The target is a RidA family protein from Alphaproteobacteria.

Target sequence: MEKSMELLGSPIRTAAGIVPLSAAVRSGNLIFLSGQLALRDGALQGSDIAAQTGVVFDNIEVVLADAGSSLSQVVKATIWLRQASDFGEFNQLYATRFGDHRPARSAVVSELLIEGALVEIEVVAETAA

Starting minibinder sequence: QRPLTKREAKLNFARVLARRFPSEEAGRRFRRYALRKLKENPNISFNEFRRLARDEYYKIRREEERAQQ

Predicted structure:
Amino acid sequence: MEKSMELLGSPIRTAAGIVPLSAAVRSGNLIFLSGQLALRDGALQGSDIAAQTGVVFDNIEVVLADAGSSLSQVVKATIWLRQASDFGEFNQLYATRFGDHRPARSAVVSELLIEGALVEIEVVAETAA
Amino acid sequence: QRPLTKREAKLNFARVLARRFPSEEAGRRFRRYALRKLKENPNISFNEFRRLARDEYYKIRREEERAQQ
Repeated sequence: MEKSMELLGSPIRTAAGIVPLSAAVRSGNLIFLSGQLALRDGALQGSDIAAQTGVVFDNIEVVLADAGSSLSQVVKATIWLRQASDFGEFNQLYATRFGDHRPARSAVVSELLIEGALVEIEVVAETAA
Repeated sequence: QRPLTKREAKLNFARVLARRFPSEEAGRRFRRYALRKLKENPNISFNEFRRLARDEYYKIRREEERAQQ
């Protein structure tokens, strides 16, 4: 008996209270992830686009796996890059992580809310069978 | 595109969690535990497997943190 909507992941707690977001929300057969940054335990990891992209993808994989899904089930990816000059190197790493899978994609240049962050990625994926 | 099978989802979850350990030895220990649980109960539900694996993950992580103090 499958629920029509489910909040996924543990609440994120700060001294000011619970952050008003979930790591992911499942709605029907789709899983919507919050945008992922190169954060581990609240601290930014990596000083360049290659290091940060790797951490972002690792974080996405954890959230997807917790929901029984994986990168191969991603249907849409949205990318915010801090600098256009990083796109080439980013795109090579992105392609490596997805392999032969090519989700629908948007990529734009934008400032990011976390200081030092070079990339943020949001994905939508299908649930497990 | 094809969804993961129930077994593939469990194996993928274990693989992804094992990679989050700082030490390769802790990751290997965790993965051995997870694979043993799948062998012991091949029909374990994803939710039950996830709970067991997550509990062991945090147990090993607490041991690592204590060893560093």

All structures and outcomes described here are computed predictions of the interface, not laboratory measurements.

The first step is L4M+R54K. Binder L4, in the N-terminal loop, makes a backbone hydrogen bond with target A129, and R54, in helix 3, forms a salt bridge with target D66. The pair is predicted to strengthen binding and gives the best design so far. M4 keeps the backbone bond and adds packing against target S69 and S70, while K54 preserves the salt bridge. Binder R19 loses its bridge to target E61. The flexible methionine may fit the target loop better, but either replacement could be responsible.

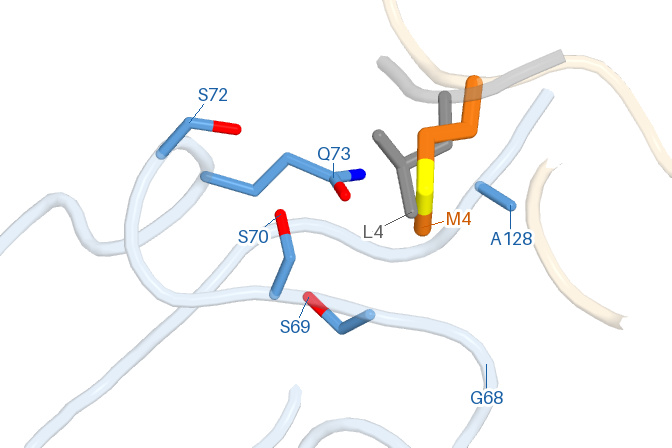
L4M is shown near target S69, S70 and Q73, with the old side chain gray, the new one orange and target residues blue. In every panel, a dashed line is a polar contact in that particular model; the description keeps to bonds found in a majority of the models.

The next step, A9N, changes a helix 1 alanine that rests against target G68. It is predicted to destabilize the complex greatly and is discarded. No reliable binding pose emerges. Glycine lets a partner approach the backbone closely, so there is probably little room for a larger, polar side chain.

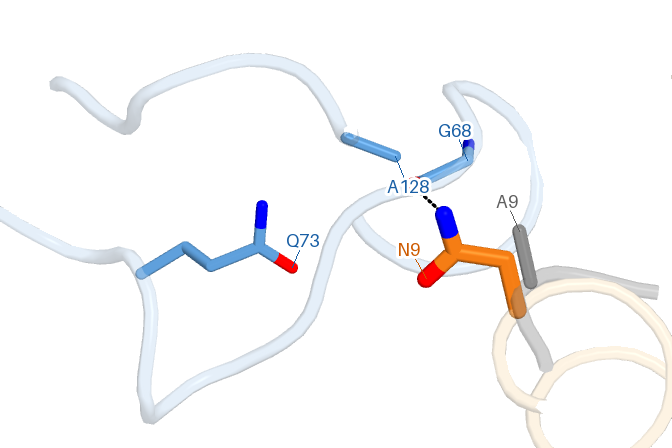
A9N is shown with target G68, Q73 and A128.

F13A removes a helix 1 aromatic ring that lies against target A65 and D66. The predicted effect is negative, and F13 stays. A13 still touches A65 but no longer reaches D66, and a methyl group probably buries too little of this target helix.

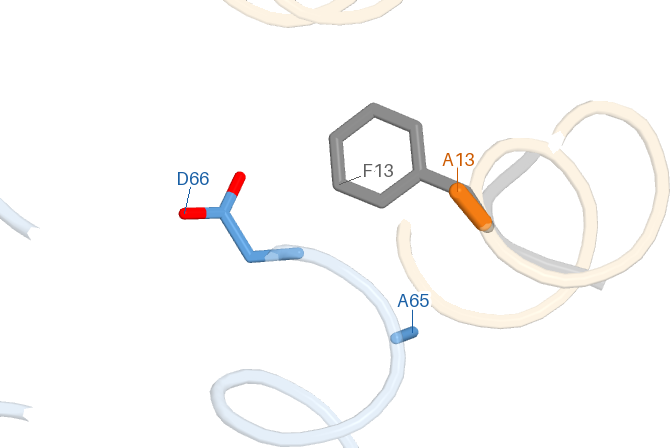
F13A is shown beside target A65 and D66.

F13L exchanges the same ring, with its contacts to A65 and D66, for a branched aliphatic side chain. This replacement is predicted to stabilize the complex and is carried forward. L13 touches only A65, but binder K54 now packs against target D66, and R19 regains its salt bridge with target E61. Since alanine also gives up D66 and fares poorly, the likely advantage is intermediate size: enough to cover A65 without crowding neighboring side chains.

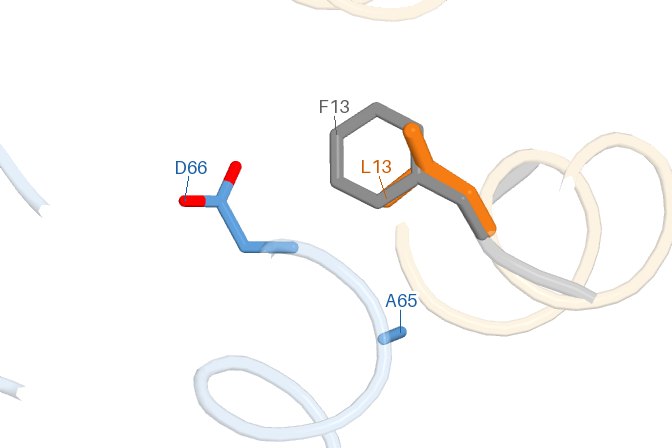
F13L is shown beside target A65 and D66.

K54L replaces the lysine that both lies against target D66 and pairs with its charge. Predicted binding is essentially unchanged, so K54 is retained. L54 only grazes D66, but binder R50 forms a salt bridge with that aspartate, which may compensate.

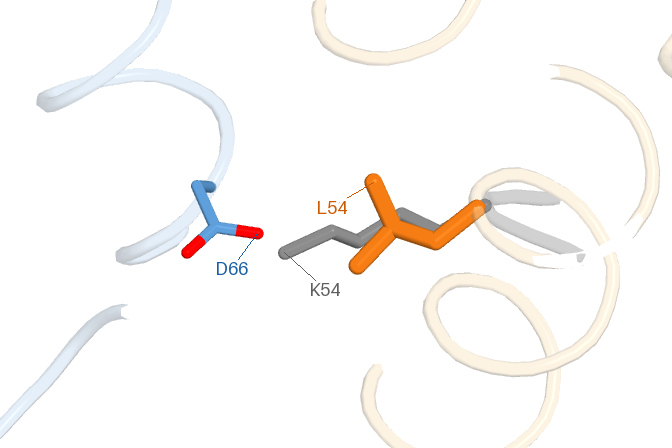
K54L is shown with target D66.

In P3Q+F46Q, the binder's loop proline starts out against target A129, and its helix 3 phenylalanine covers target D66, A67 and G68. Together the replacements are predicted to weaken binding, and neither is kept. Q3 retains A129 and adds a hydrogen bond to the backbone of target T127, whereas Q46 makes only marginal contact with G68. Lost aromatic packing plausibly outweighs the new bond, although this step does not separate the two.

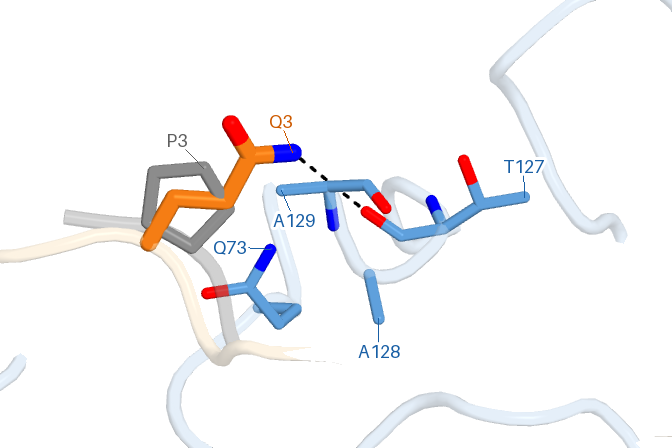
P3Q is shown with target Q73, T127, A128 and A129.

K6L alters a helix 1 lysine that only brushes target A128 and A129. The predicted effect is neutral, and the best design so far stands. L6 packs against A129 and binder M4 gains contact with A128, but these additions at the target's C-terminus appear to be worth little.

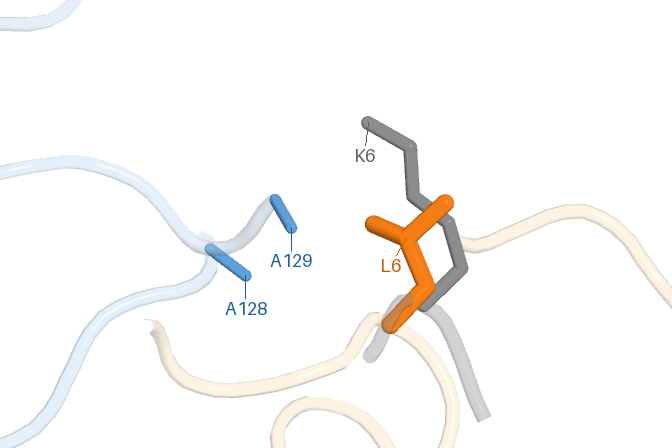
K6L is shown near target A128 and A129.

K6E+R19K reverses the charge of that same lysine and replaces a helix 1 arginine that pairs with target E61 while lying near positively charged target R97. The pair is predicted to leave binding about the same and is not adopted. E6 has no persistent target contact, and K19 keeps the E61 bridge without the close approach to R97. Position 6 seems tolerant, and lysine apparently supplies the charge used at position 19.

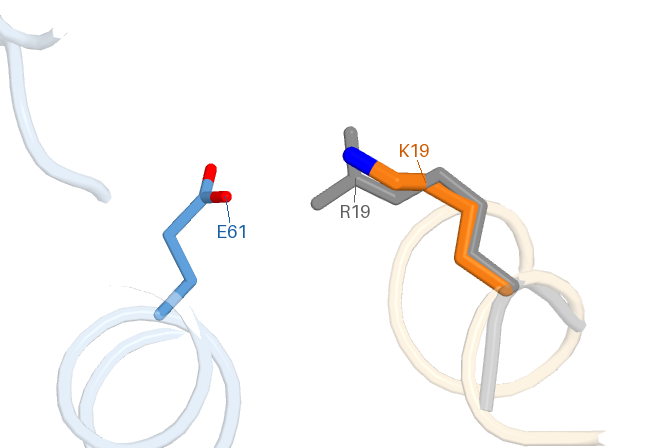
R19K is shown with target E61.

R20A truncates a helix 1 arginine that hydrogen bonds to target N59, packs against V62 and sits near the like charge of R40. This step is predicted to destabilize the complex, so R20 remains. A20 makes no lasting contact with the target. Any relief from repulsion seems insufficient to offset the lost packing and hydrogen bond.

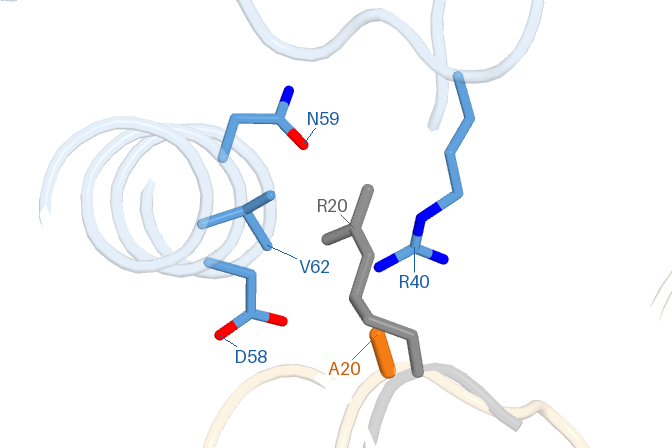
R20A is shown with target R40, D58, N59 and V62.

Q1R+L13F changes the binder's first residue, which grazes target S72, and the leucine resting on target A65. The predicted effect is negative, and the pair is dropped. R1 finds no steady partner. F13 reaches target D66 again, while K54 loses its packing there and R50 gains a salt bridge to it. This agrees with the earlier preference for leucine, though R1 may also contribute.

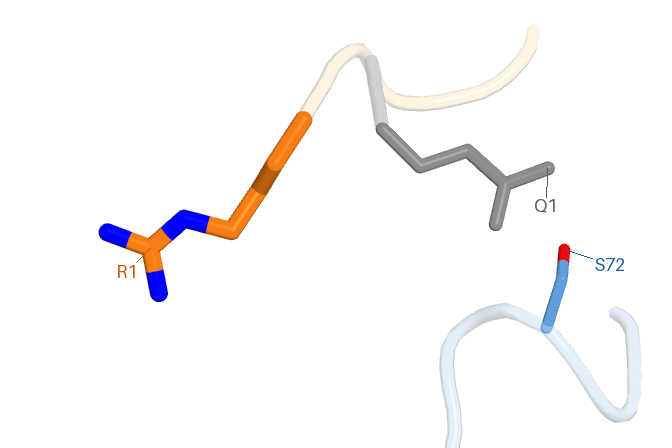
Q1R is shown near target S72.

M4L reverts a loop residue that now touches target S69, S70 and Q73 and shares a backbone hydrogen bond with A129. No appreciable change in binding is predicted, and M4 stays. L4 retains the backbone bond and the S69 contact. Methionine's extra packing therefore seems to matter little in this background, and it cannot safely be credited with the gain in the first step.

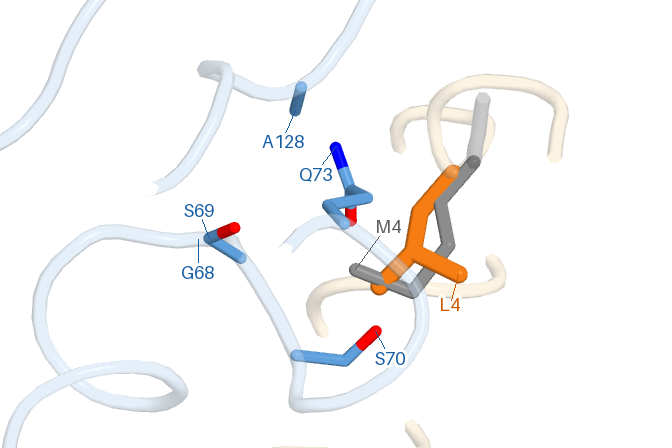
M4L is shown with target S69, S70, Q73 and A128.

R50Y+R61F replaces two helix 3 arginines. Binder R50 packs against target D66 and hydrogen bonds to its backbone, while binder R61 scarcely reaches target D41. The combination is predicted to weaken binding and is set aside. Y50 keeps the packing but not the hydrogen bond, F61 has no stable contact, and K54 stops packing against D66. The changes around D66 are the likelier cause, since arginine is well suited to donating a bond to a carbonyl at the end of a helix.

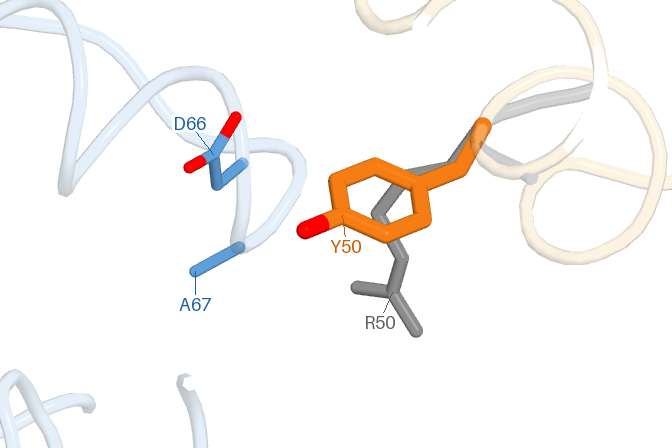
R50Y is shown beside target D66 and A67.

R61A shortens only the binder arginine that grazes target D41. The complex is predicted to be about as stable as before, and the replacement is not taken up. A61 has no regular target contact, and the R19 bridge to target E61 drops out without evident cost. Position 61 appears peripheral, which supports suspecting R50Y in the preceding step.

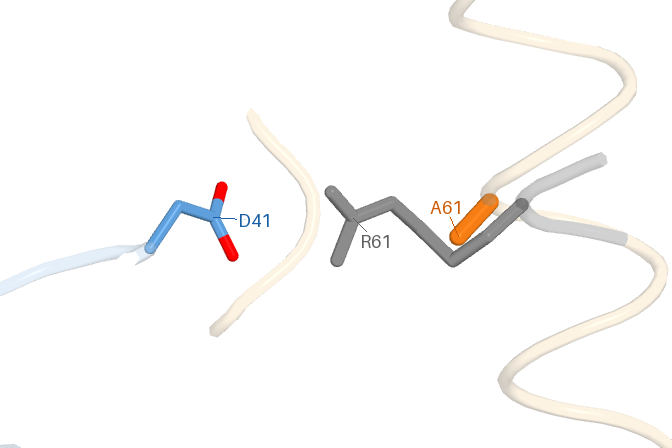
R61A is shown with target D41.

R19Q+R50M removes the binder charge paired with target E61 and the arginine bonded to the backbone of target D66. The predicted effect is strongly negative, and both arginines are retained. Q19 has no steady contact, and M50 packs against D66 without a hydrogen bond. Binder F46 also loses target A67, and K54 loses its packing on D66. Weakening polar anchors on both binder helices at once probably explains the size of the drop.

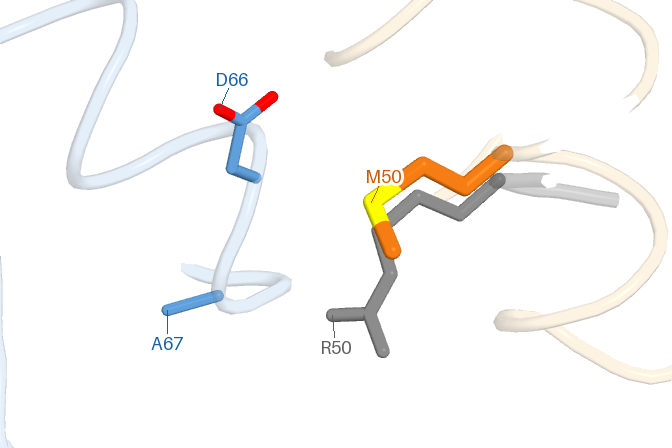
R50M is shown beside target D66 and A67.

P3R+R20E replaces the proline against target A129 and the arginine that contacts target N59 and V62 close to R40. This pair is predicted to strengthen binding and becomes the best design so far. R3 keeps A129 and hydrogen bonds to both the backbone and side chain of target T127. E20 keeps V62 and turns the repulsion with R40 into a salt bridge. Binder M4 also gains a backbone hydrogen bond with target Q73, and R19 bonds to the backbone of target D58. Both replacements plausibly help, but their shares are unknown.

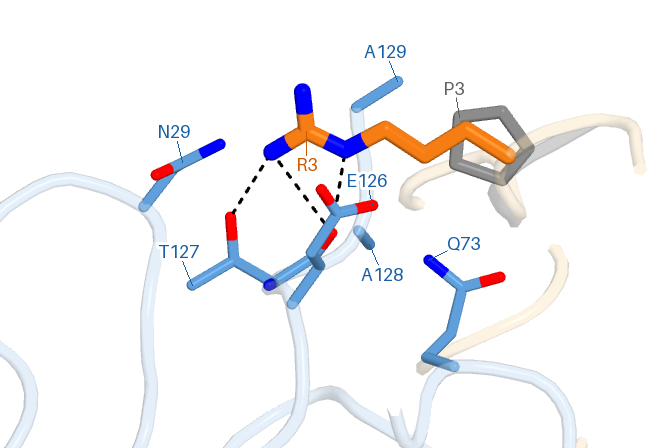
P3R is shown with target N29, Q73 and E126 through A129.

R15L+F46S changes a helix 1 arginine that forms a salt bridge with target E61, along with the phenylalanine covering target D66 through G68. Binding is predicted to weaken sharply, and the pair is discarded. Neither new residue maintains target contact, and R19 and R50 lose their bonds to the target backbone. Removing a charge pair and a broad packing surface together likely loosens the whole interface.

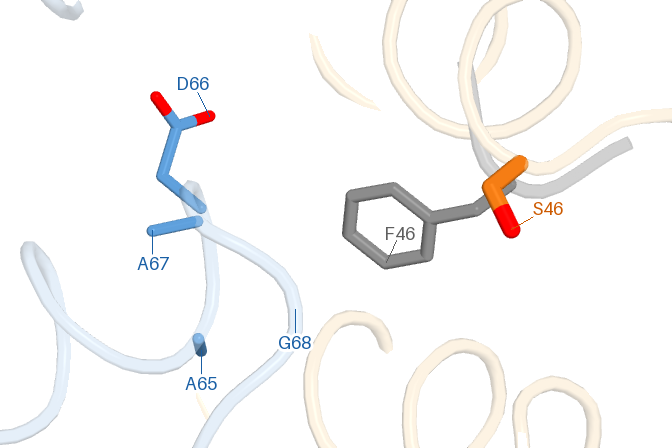
F46S is shown with target A65, D66, A67 and G68.

R15S+E20D again replaces that partner of target E61, and shortens the glutamate that pairs with target R40 and lies against V62. The step is predicted to destabilize the complex and is not kept. S15 makes no steady contact, D20 holds R40 but loses V62, and R19 loses its bond to target D58. The missing salt bridge, the shorter acid or both could account for the result.

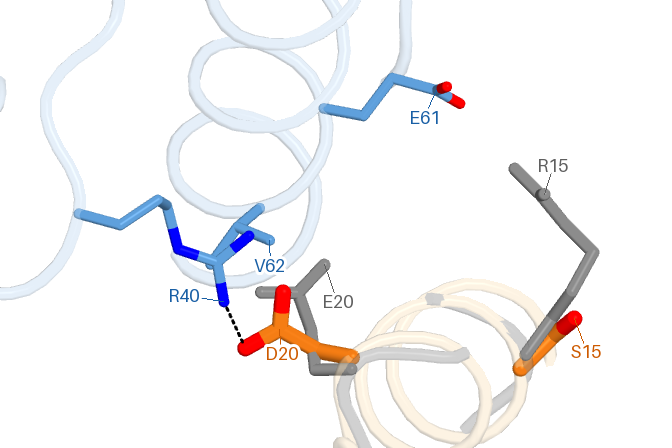
R15S+E20D is shown with target R40, E61 and V62.

R3I+E20D combines the same shortening, at the R40 and V62 contact, with replacement of the arginine that bonds to target T127 and touches A129. The predicted effect is negative, leaving R3 and E20 in place. I3 packs against A129, but its side chain cannot hydrogen bond. D20 again keeps R40 without V62, and the bond from R19 to D58 again disappears. This recurrence suggests that glutamate's length matters, although E20D is never tested alone.

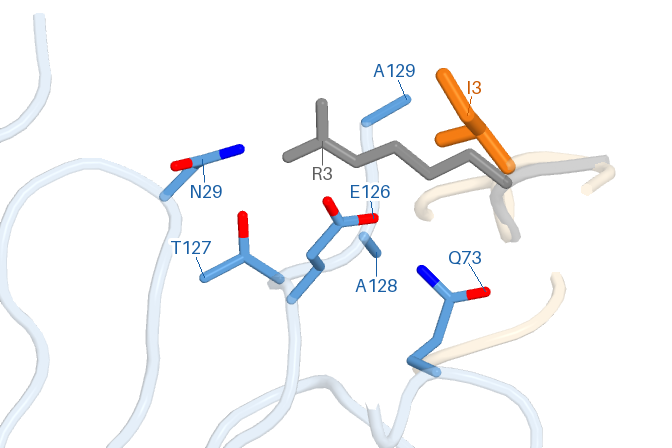
R3I is shown with target N29, Q73 and E126 through A129.

R19L+K54V puts hydrophobic residues in place of two charged ones. Binder R19 packs against target D58 and E61, bonds to the D58 backbone and pairs with E61 near R97, while K54 pairs with target D66. The replacements are predicted to weaken binding greatly and are dropped. The variant has no dependable pose from which to read contacts. Because K54L was tolerated earlier, R19L is the stronger suspect, though β-branched valine may also disturb helix 3.

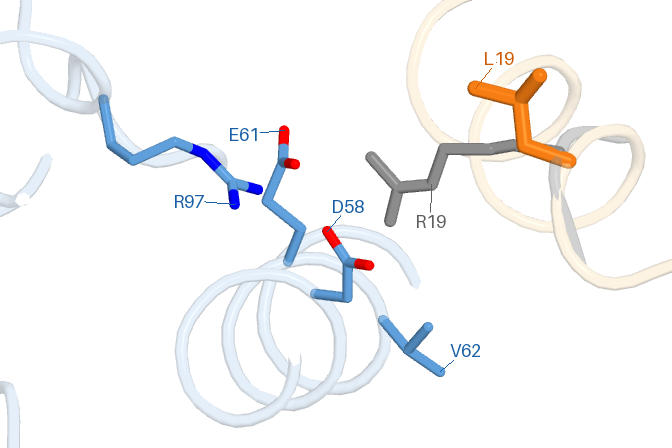
R19L is shown near target D58, E61, V62 and R97, with the variant laid onto the earlier design's pose.

The best design overall carries P3R+L4M+F13L+R20E+R54K. It is predicted to bind far more strongly than the starting design, with a confidently modelled interface.

Final sequence: QRRMTKREAKLNLARVLAREFPSEEAGRRFRRYALRKLKENPNISFNEFRRLAKDEYYKIRREEERAQQ

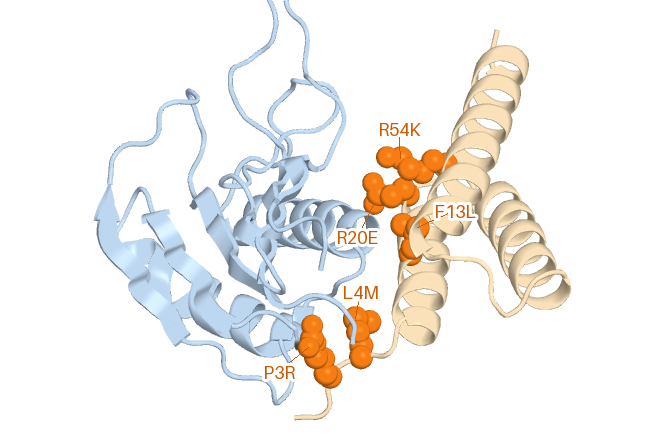
The whole final complex is shown with the target pale blue, the binder pale orange and the side chains that differ from the start as orange spheres.

The predictions favor a binder that fits closely against the target helix bearing E61, V62, A65 and D66 and the loop that follows. On binder helix 1, this means a small alanine at position 9 against G68 and a medium-sized leucine at 13 against A65, with V16 packing on E61, V62 and A65 and N12 bonding to the S69 backbone, though those last two go untested. Around this core, the favored pattern is positive charge at binder positions 15 and 19 toward target E61, and glutamate at 20 to reach both target R40 and V62.

On helix 3, the predictions favor phenylalanine at 46 over target D66 through G68 and arginine at 50 for the D66 backbone. In the binder's N-terminal loop, they favor arginine at 3 for target T127 and either methionine or leucine at 4, whose backbone pairs with A129. Binder positions 6, 54 and 61 appear more tolerant, and several of the other preferences rest on paired replacements. The changes to avoid are a larger polar residue at 9, alanine or phenylalanine at 13, a short side chain at 20, loss of the ring at 46, and uncharged residues at 15, 19 or 50.